# Fitting a minibinder to a bacterial aldolase

A phenylalanine sits at the end of the target's last helix, offering an aromatic ring just before the chain runs out into a short tail. The target is the bifunctional 4-hydroxy-2-oxoglutarate aldolase/2-dehydro-3-deoxy-phosphogluconate aldolase from Alteromonadaceae, and its partner is a 94-residue minibinder.

Target sequence: MYGIRNLLKGAPILPIVQADTVEQALAVAEAVKNSGLKNIEVVRRTAVAADAVTAIRQKFPELVVGMGTILTTSQIAEAKAAGSQFIVTPTVSPTLLQALVEAELPFIPGTANAADILMAAEFGVKELKFFPAHLNGGAPMLKALSSIFQNIVFCPTGGVTQQNMTEYLALPNVFAVGGSWMLPTEMVKAGNWQGLTDLCAQALSAFDNEAAA

Starting binder: DDDDEFELEVTLRNRGKLRVKYSDKGISIYSLNREDFKIRVLASKDGLKIILSVKKDGEWFMEPFFIPKEELDKENTFPLDGDEDYTITVRRKR

Here is the predicted structure of the unmutated complex.
């Protein structure tokens, strides 16, 4: 089975967008693409989210596009019909986890504590979101969890910044970080697309140390 | 002083290697990116995080590895998903 890490090709950053219009979603996706980032999560928090995923898939086929803030079986079906390549949930329940497994798309279920993590593990899920990371103990909590859940890797999301993302990525049980620090709401609303590209590129610049090899 | 800063060599067997200056002060990132593999190394006070991504038969595979700081004076070897053709070796250089 192809997991989320394989789909994302080991990308260290999952940018997250909330878009008010399809045109806005496309402009953000273009800025993300132009920065060198390879993936984007569109949150299901506005009426256009599904249409935005479809449009991004059509216009920027090189991006890997998923839908987040999925909470129900019908929302999973909506995400699939929109053409989402992966699904993200903010939390878990047995009903939601069963539906995610049955959907046969890569997914990242959200977990906030050991009980959530154990629940996901009982469904055989090993790649989890840790959300909201900064409100649930942050990097110290994830470090503590690594000795308990040794086969589980996390994508911390919530409160991630340019300054703290490497603290998360250096942990043994982190495979990527997610967030919107590179896509600030005020810049999206102002249409500052080059500014978004610059922030996204800045996030990637942490990985430009090839000369040290 | 010597225990706090030293060099490591990270080798993907028959494909490439990179040098890492290990320090327990802050977090340092090193990368080697090629068309069919990527090695990302994060050095921190807790140890060395390695993320290997490899394109095998048209598909990408990714696996994180972690070496605790106290294990860095030993040679460490990790095959990707049990495949010895995609083996990371980490060796301390003096």
């Amino acid at each position: 089975m192809y997991g989320i890490r394989n789909l994302l090709k080991g990308a260290p950053i999952l940018p997250i967008v909330q878009a008010d219009t399809v045109e806005q979603a496309l402009a953000v996706a273009e800025a993300v693409k132009n920065s060198g980032l390879k993936n984007i999560e569109v949150v299901r928090r506005t009426a256009v989210a599904a249409d935005a995923v479809t449009a991004i898939r059509q216009k920027f086929p090189e991006l890997v596009v998923g839908m987040g803030t999925i909470l129900t079986t019908s929302q999973i079906a909506e995400a699939k019909a929109a053409g989402s390549q992966f699904i993200v949930t903010p939390t878990v329940s047995p009903t939601l986890l069963q539906a995610l497994v049955e959907a046969e798309l890569p997914f990242i279920p959200g977990t906030a504590n050991a009980a959530d993590i154990l629940m996901a593990a009982e469904f055989g899920v090993k790649e989890l979101k840790f959300f909201p990371a900064h409100l649930n103990g942050g990097a110290p909590m994830l470090k503590a969890l690594s000795s308990i859940f040794q086969n589980i890797v996390f994508c911390p999301t919530g409160g991630v910044t340019q300054q703290n993302m490497t603290e998360y990525l250096a942990l043994p049980n982190v495979f990527a970080v997610g967030g919107s620090w590179m896509l600030p709401t005020e810049m999206v609303k102002a249409g500052n697309w080059q500014g978004l590209t610059d922030l996204c590129a800045q996030a990637l610049s942490a990985f430009d140390n090839e000369a040290a090899a | 002083d010597d225990d706090d800063e030293f060099e490591l060599e990270v080798t993907l067997r028959n494909r490439g290697k990179l040098r890492v200056k290990y320090s327990d002060k802050g977090i340092s990132i090193y990368s080697l990116n090629r068309e069919d593999f990527k090695i990302r190394v994060l050095a921190s006070k807790d140890g060395l995080k390695i993320i290997l991504s490899v394109k095998k038969d048209g598909e990408w595979f990714m696996e994180p590895f972690f070496i605790p700081k106290e294990e860095l004076d030993k040679e460490n070897t990790f095959p990707l998903d049990g495949d010895e053709d995609y083996t990371i070796t980490v060796r301390r250089k003096r």

That phenylalanine, F207, meets I29 and R40 on the binder's β-strands. Binder I27 and L42 rest against the target helix spanning T166 to A170, while binder K49 and F66 reach the loop that follows. All structures and effects here are predictions from a model, untested by experiment.

Mutations are always in the binder. Each variant is made from, and compared with, the best design so far, called the reference.

## 1. K45L

What happens when a loop lysine becomes leucine?

The variant is less likely to bind, by the model. K45 has no steady target contact and the variant has no reliable placement, so contacts do not explain the loss. A charged residue may simply suit this loop better.

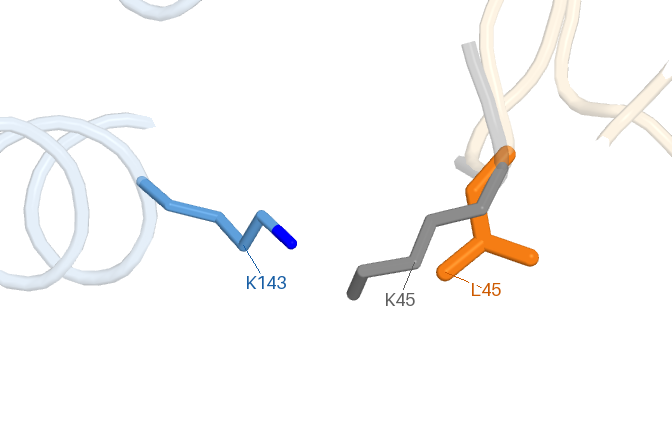
K45L near target K143, with the old side chain in gray, the new one in orange and the target in blue. In every panel, a dashed line is a polar contact in that particular model; the description keeps to bonds found in a majority of the models.

## 2. E59L

How does leucine fare in place of a glutamate on strand 6?

The predicted chance of binding hardly moves. E59 makes no lasting contact, whereas L59 lies against target Y2. The added hydrophobic contact brings no evident benefit, and the mutation is not kept.

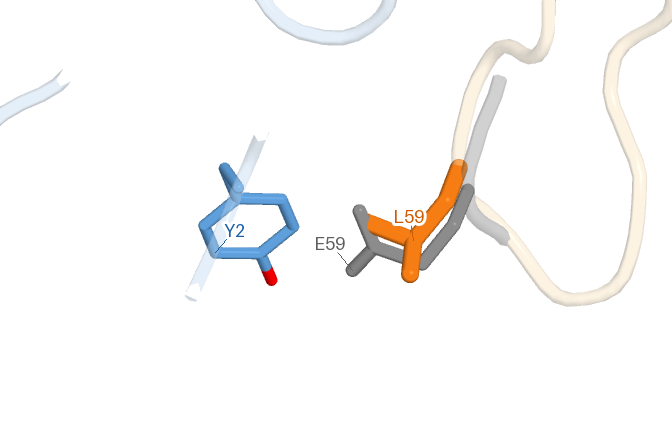
E59L beside target Y2.

## 3. I27L

Does it matter which isomer occupies position 27 on strand 3?

By the model, leucine makes binding far less likely. I27 rests on target T166, E167 and A170, and the variant cannot be placed with confidence. Isoleucine branches nearer the backbone, which may suit both the strand and the fit against this helix.

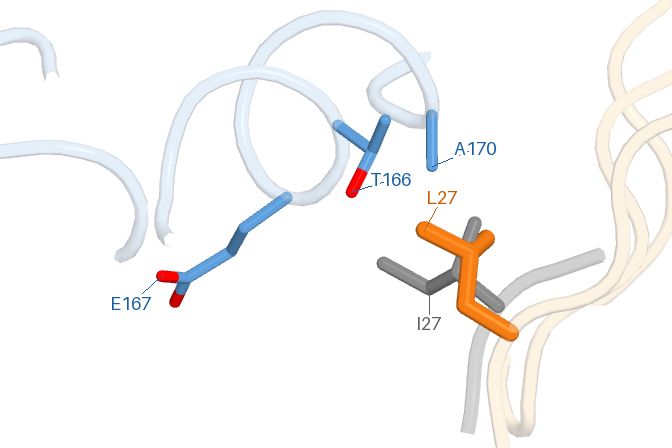
I27L with target T166, E167 and A170.

## 4. K49V

What follows from putting valine at position 49 on strand 5?

Binding becomes much less likely in the model. K49 forms hydrogen bonds to the backbone of target L169, L171 and V174, and lies along A170, L171 and P172. Valine's short, nonpolar side chain cannot make those bonds, which probably explains why no dependable complex emerges.

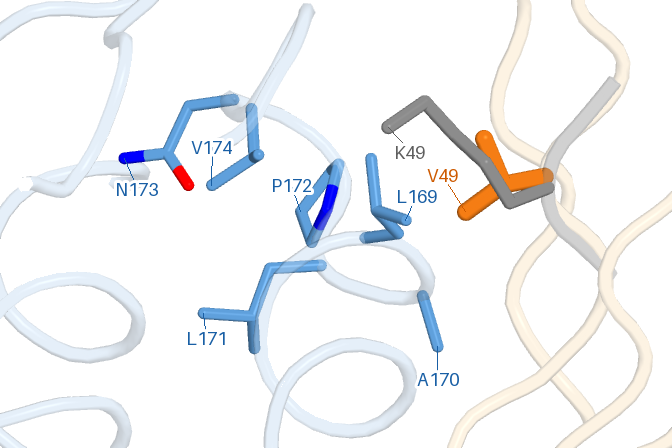
K49V laid onto the earlier design's pose, beside target residues L169 to V174.

## 5. F66W

What does a larger aromatic ring do on strand 6?

This variant is more likely to bind, by the model, and becomes the reference. Both rings contact target P172, and tryptophan's broader face may cover the proline better. Elsewhere, binder S31 gains a backbone hydrogen bond with target N209, while binder M62 loses touch with target F175.

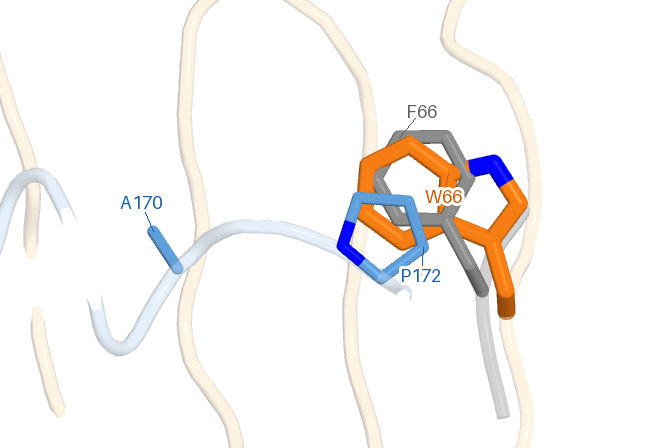
F66W with target A170 and P172.

## 6. I29L, Y30F and T77K

How do two conservative mutations on strand 3 combine with a lysine on strand 7?

Together they leave the design far less likely to bind, according to the model. In the reference, I29 touches target T166, A206 and F207 and makes a backbone hydrogen bond to N209. Binder Y30 only grazes the target's tail, and T77 has no steady contact. The variant's placement is uncertain; I29L is a natural suspect, but this combination cannot isolate it.

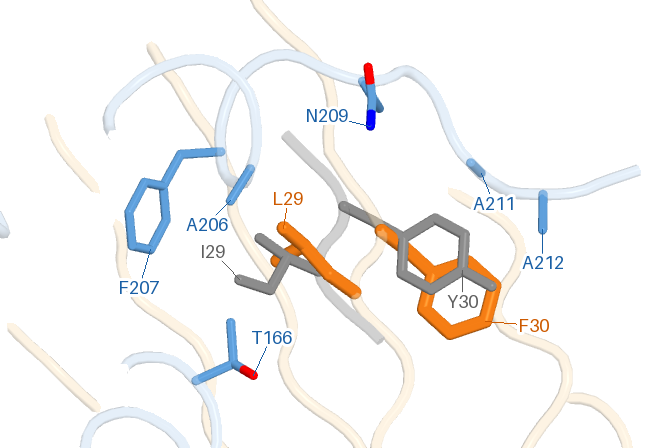
I29L and Y30F with target T166, A206, F207, N209, A211 and A212.

## 7. I29L

What does I29L do alone?

The model again finds binding far less likely, with no trustworthy arrangement of the two proteins. This mutation is thus sufficient for a large loss in the present reference. Leucine's different branching may fit poorly among target T166, A206 and F207 as the binder currently sits.

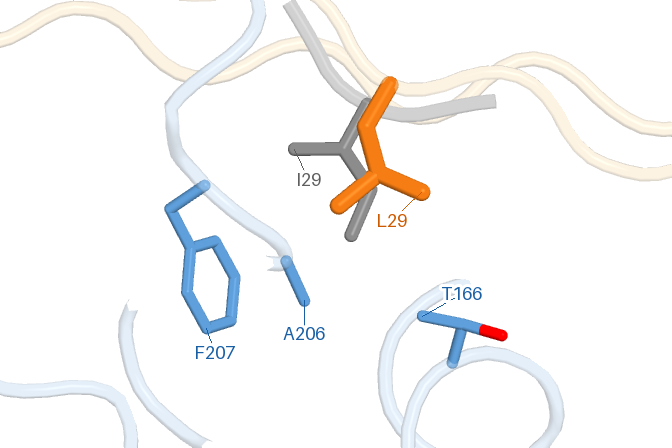
I29L with target T166, A206 and F207.

## 8. D46Q

What if a loop aspartate becomes glutamine?

The modelled likelihood of binding falls steeply. D46 forms a salt bridge with target K143, which neutral glutamine cannot reproduce. Losing that charge pair plausibly accounts for the lack of a well-defined complex.

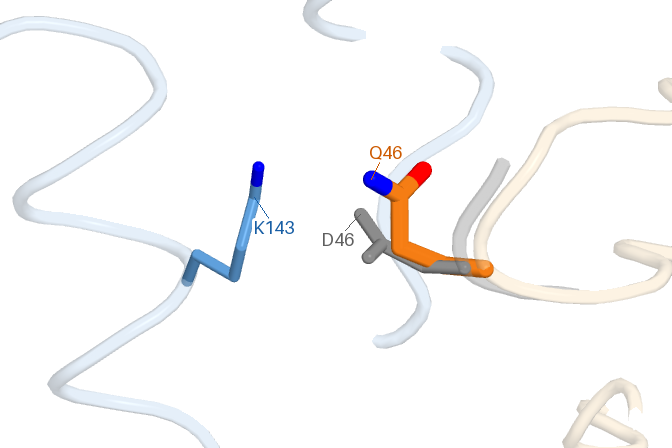
D46Q beside target K143.

## 9. I29S

How does a small polar residue fare at position 29?

Serine makes the design less likely to bind, by the model, though the drop is smaller than with leucine. The variant has no reliable placement. Serine probably leaves bare the surface that isoleucine covers on target A206 and F207.

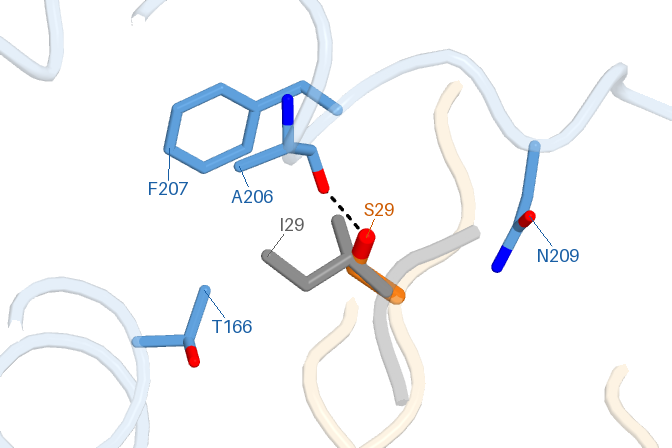
I29S with target T166, A206, F207 and N209.

## 10. S31L, L32Y and K49M

What comes of enlarging two strand 3 residues while putting methionine at position 49?

The result is predicted to be much less likely to bind. In the reference, S31 forms hydrogen bonds with the backbone of target F207 and N209, while L32 just brushes target E210 and A212. Methionine approaches lysine's length but lacks the amino group that bonds to the target loop. Lost hydrogen bonds are a reasonable explanation, although the variant's position is unresolved and no mutation is isolated.

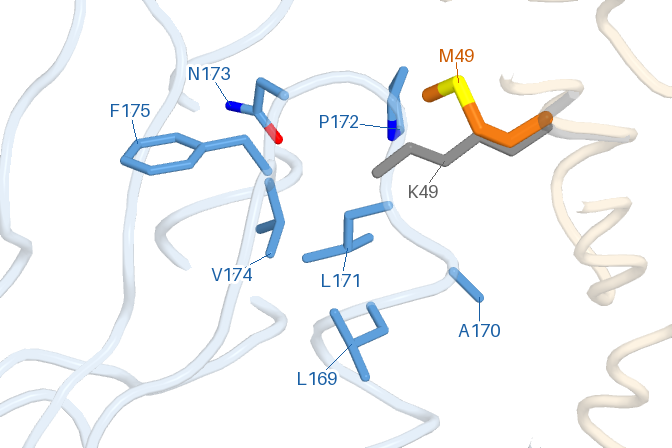
K49M laid onto the earlier design's pose, beside target residues L169 to F175.

## 11. I29Q

What about a longer polar side chain at position 29?

With glutamine, the model judges binding far less likely and settles on no clear complex. An amide is presumably a poor replacement for isoleucine against the nonpolar side chains of target A206 and F207. The reference still carries only F66W.

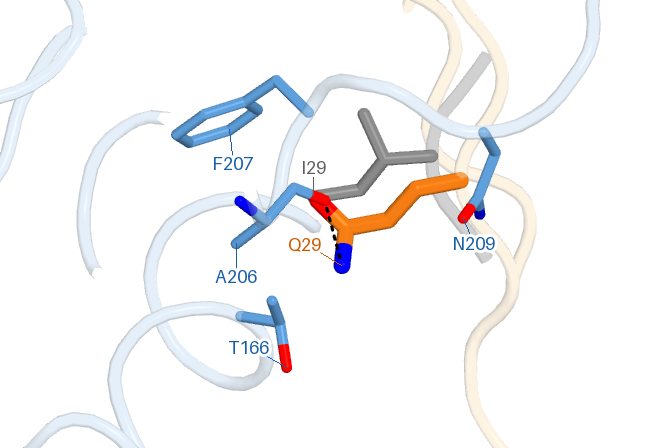
I29Q with target T166, A206, F207 and N209.

## 12. I29L, Y30F and P64L

What happens when I29L and Y30F are joined by leucine in place of a strand 6 proline?

The variant is far more likely to bind, by the model, and all three mutations enter the reference. Where P64 merely skims target R5, L64 lies against the hydrophobic V153 and F175. Binder L29 keeps target A206 and F207 but gives up T166 and the bond to N209, and binder F30 only grazes N209. Binder L42 picks up target T166, S53 bonds to the backbone of target G10, and M62 reaches target A11.

P64L is the likeliest contributor, since it adds nonpolar contact and removes a proline from a strand, but it is not tested alone. Evidently a mutation that is costly by itself, I29L, can belong to a favorable combination.

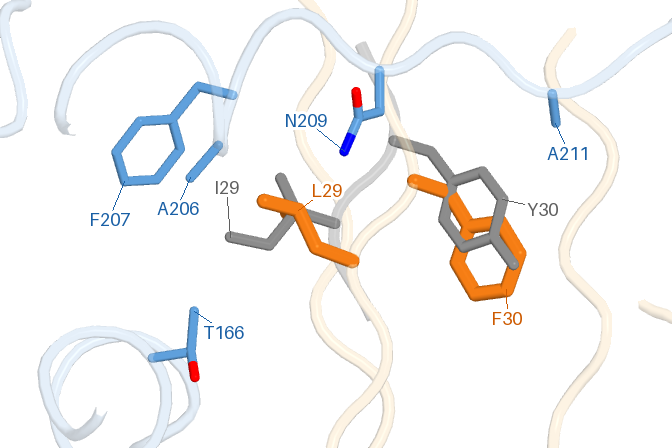
I29L and Y30F with target T166, A206, F207, N209 and A211.

## 13. K49F

How does an aromatic ring compare with lysine at position 49?

Predicted binding becomes far less likely. Phenylalanine could in principle lie against target P172, but its ring cannot replace lysine's hydrogen bonds to the surrounding backbone. As with valine, no convincing complex appears, suggesting that hydrophobic contact is insufficient here.

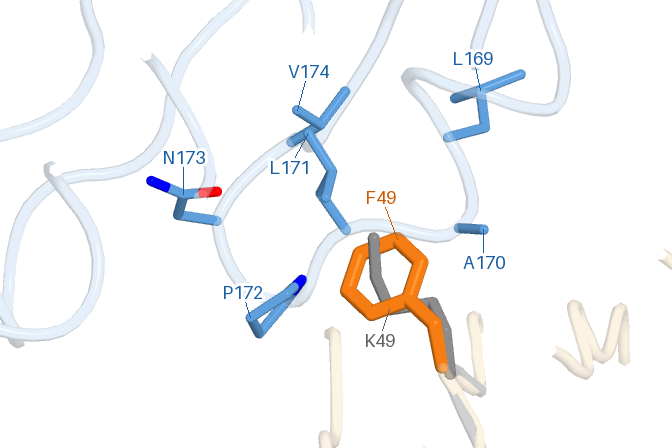
K49F laid onto the earlier design's pose, beside target residues L169 to V174.

## 14. D46G, K49R and S53N

What is the effect of glycine in the loop, with arginine and asparagine on strand 5?

The model rates this variant much less likely to bind and cannot place it securely. Glycine removes the charge that pairs with target K143, and asparagine alters the side chain bonded to target G10. Arginine stays positive, but its broad tip may not fit the backbone site that lysine occupies. Any of these could contribute.

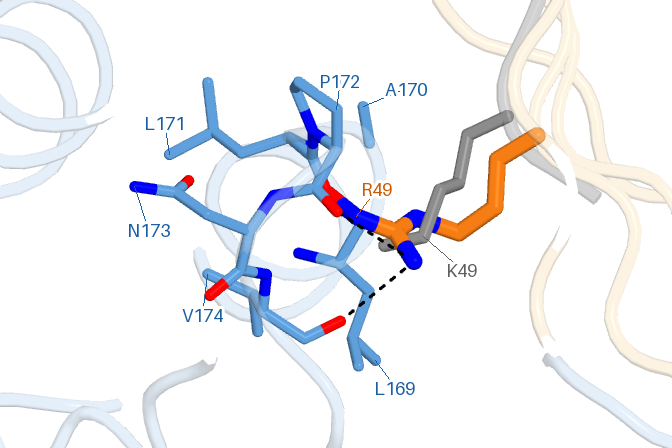
K49R beside target residues L169 to V174.

## 15. V41A

Does trimming a valine on strand 4 change anything?

By the model, the design becomes more likely to bind, so V41A joins the reference. Neither residue makes steady contact with the target, which suggests an indirect effect, perhaps a shift in the binder's sheet. Binder K17 and R19 gain backbone hydrogen bonds with target A213 and A211, respectively, and binder F30 settles against A211. In exchange, binder R40 loses target P12, and binder S53 and M62 lose target G10.

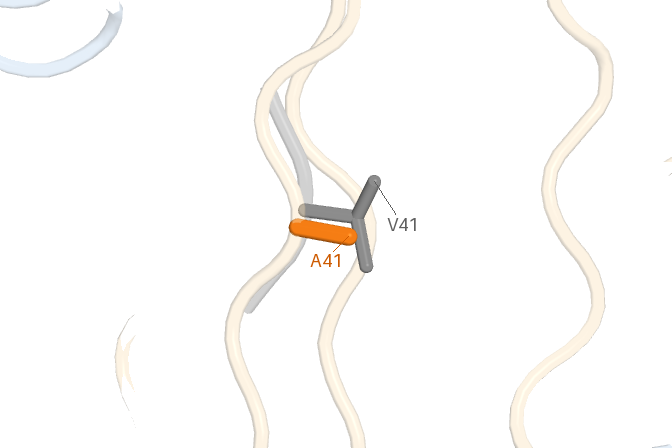
V41A, with no target residue near enough to draw.

## 16. F30Y, L64P and W66F

What if three positions return to their starting residues?

Binding is then far less likely in the model's estimate. Y30 only brushes target N209, whereas F30 rests on A211. P64 trades leucine's firm contact with target V153 and F175 for glancing ones, while F66 still meets target P172. Binder S31, N33 and M62 also lose hydrogen bonds to target A211, E210 and N6, respectively. This fits a role for L64, though the reversions cannot be separated.

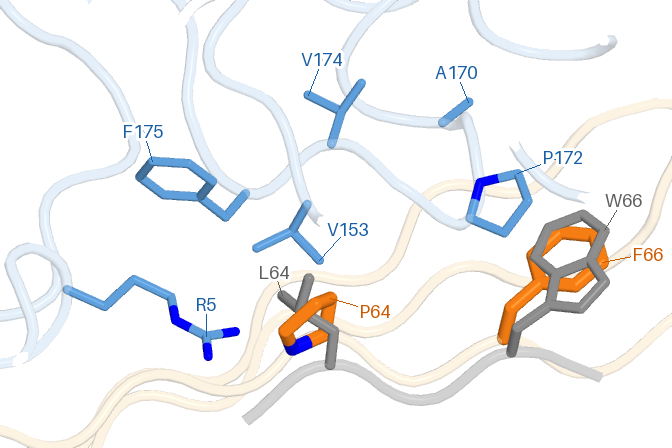
L64P and W66F with target R5, V153, P172, V174 and F175.

## 17. L18G, R40V and L42I

How does glycine on strand 2 combine with two β-branched residues on strand 4?

The variant is about as likely to bind as the reference, by the model, and is not adopted. G18 loses leucine's contact with target A211. V40 keeps target F207 but drops the hydrogen bond to G10, and I42 retains target T166, L169 and A170. Binder K17 and R19 lose their bonds to the tail, and I27 loses target A170. New contacts may compensate: binder F30 meets target E210, while binder S31 touches target F207 and bonds to D208.

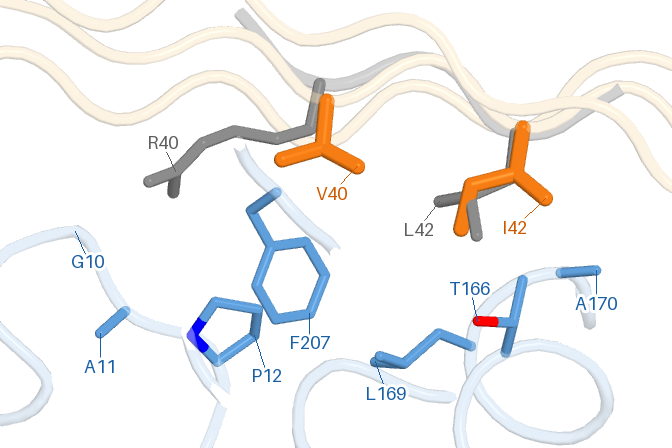
L42I and R40V with target G10, P12, T166, L169, A170 and F207.

## What this target wants from a binder

The best design is variant 15, carrying I29L, Y30F, V41A, P64L and F66W. By the model, it is far more likely to bind than the starting design, and its interface is predicted with confidence.

Final binder: DDDDEFELEVTLRNRGKLRVKYSDKGISLFSLNREDFKIRALASKDGLKIILSVKKDGEWFMELFWIPKEELDKENTFPLDGDEDYTITVRRKR

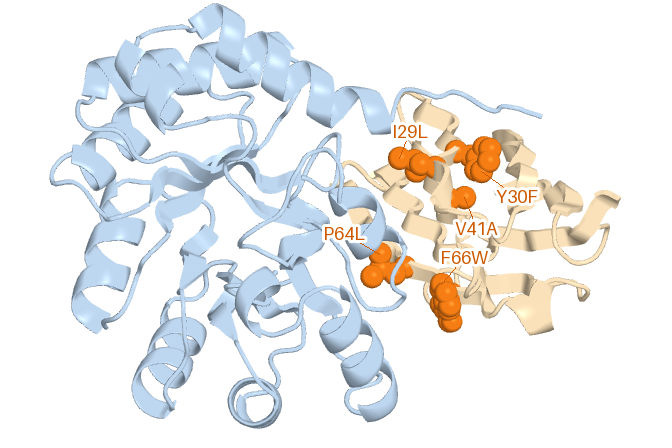
The final complex, with the target pale blue, the binder pale orange and side chains that differ from the start as orange spheres.

The predictions favor two polar anchors on the binder: K49, bonded to the backbone of target L169, L171 and V174, and D46, paired with target K143. Around them they favor hydrophobic side chains, with I27 and L42 on the target's T166 helix, L29 on target A206 and F207, L64 on target V153 and F175, and W66 on target P172. Leucine at position 29 is favored only in company with F30 and L64; before those changes, isoleucine is preferred. In the best design, binder K17, R19 and S31 also hold the target's tail through backbone hydrogen bonds.

The predictions disfavor hydrophobic replacements for binder K49, loss of the charge at 46, polar residues at 29, leucine at 27 or 45, and probably proline at 64. They also suggest judging mutations in context, since an extra contact can add nothing while a residue with no steady target contact can matter.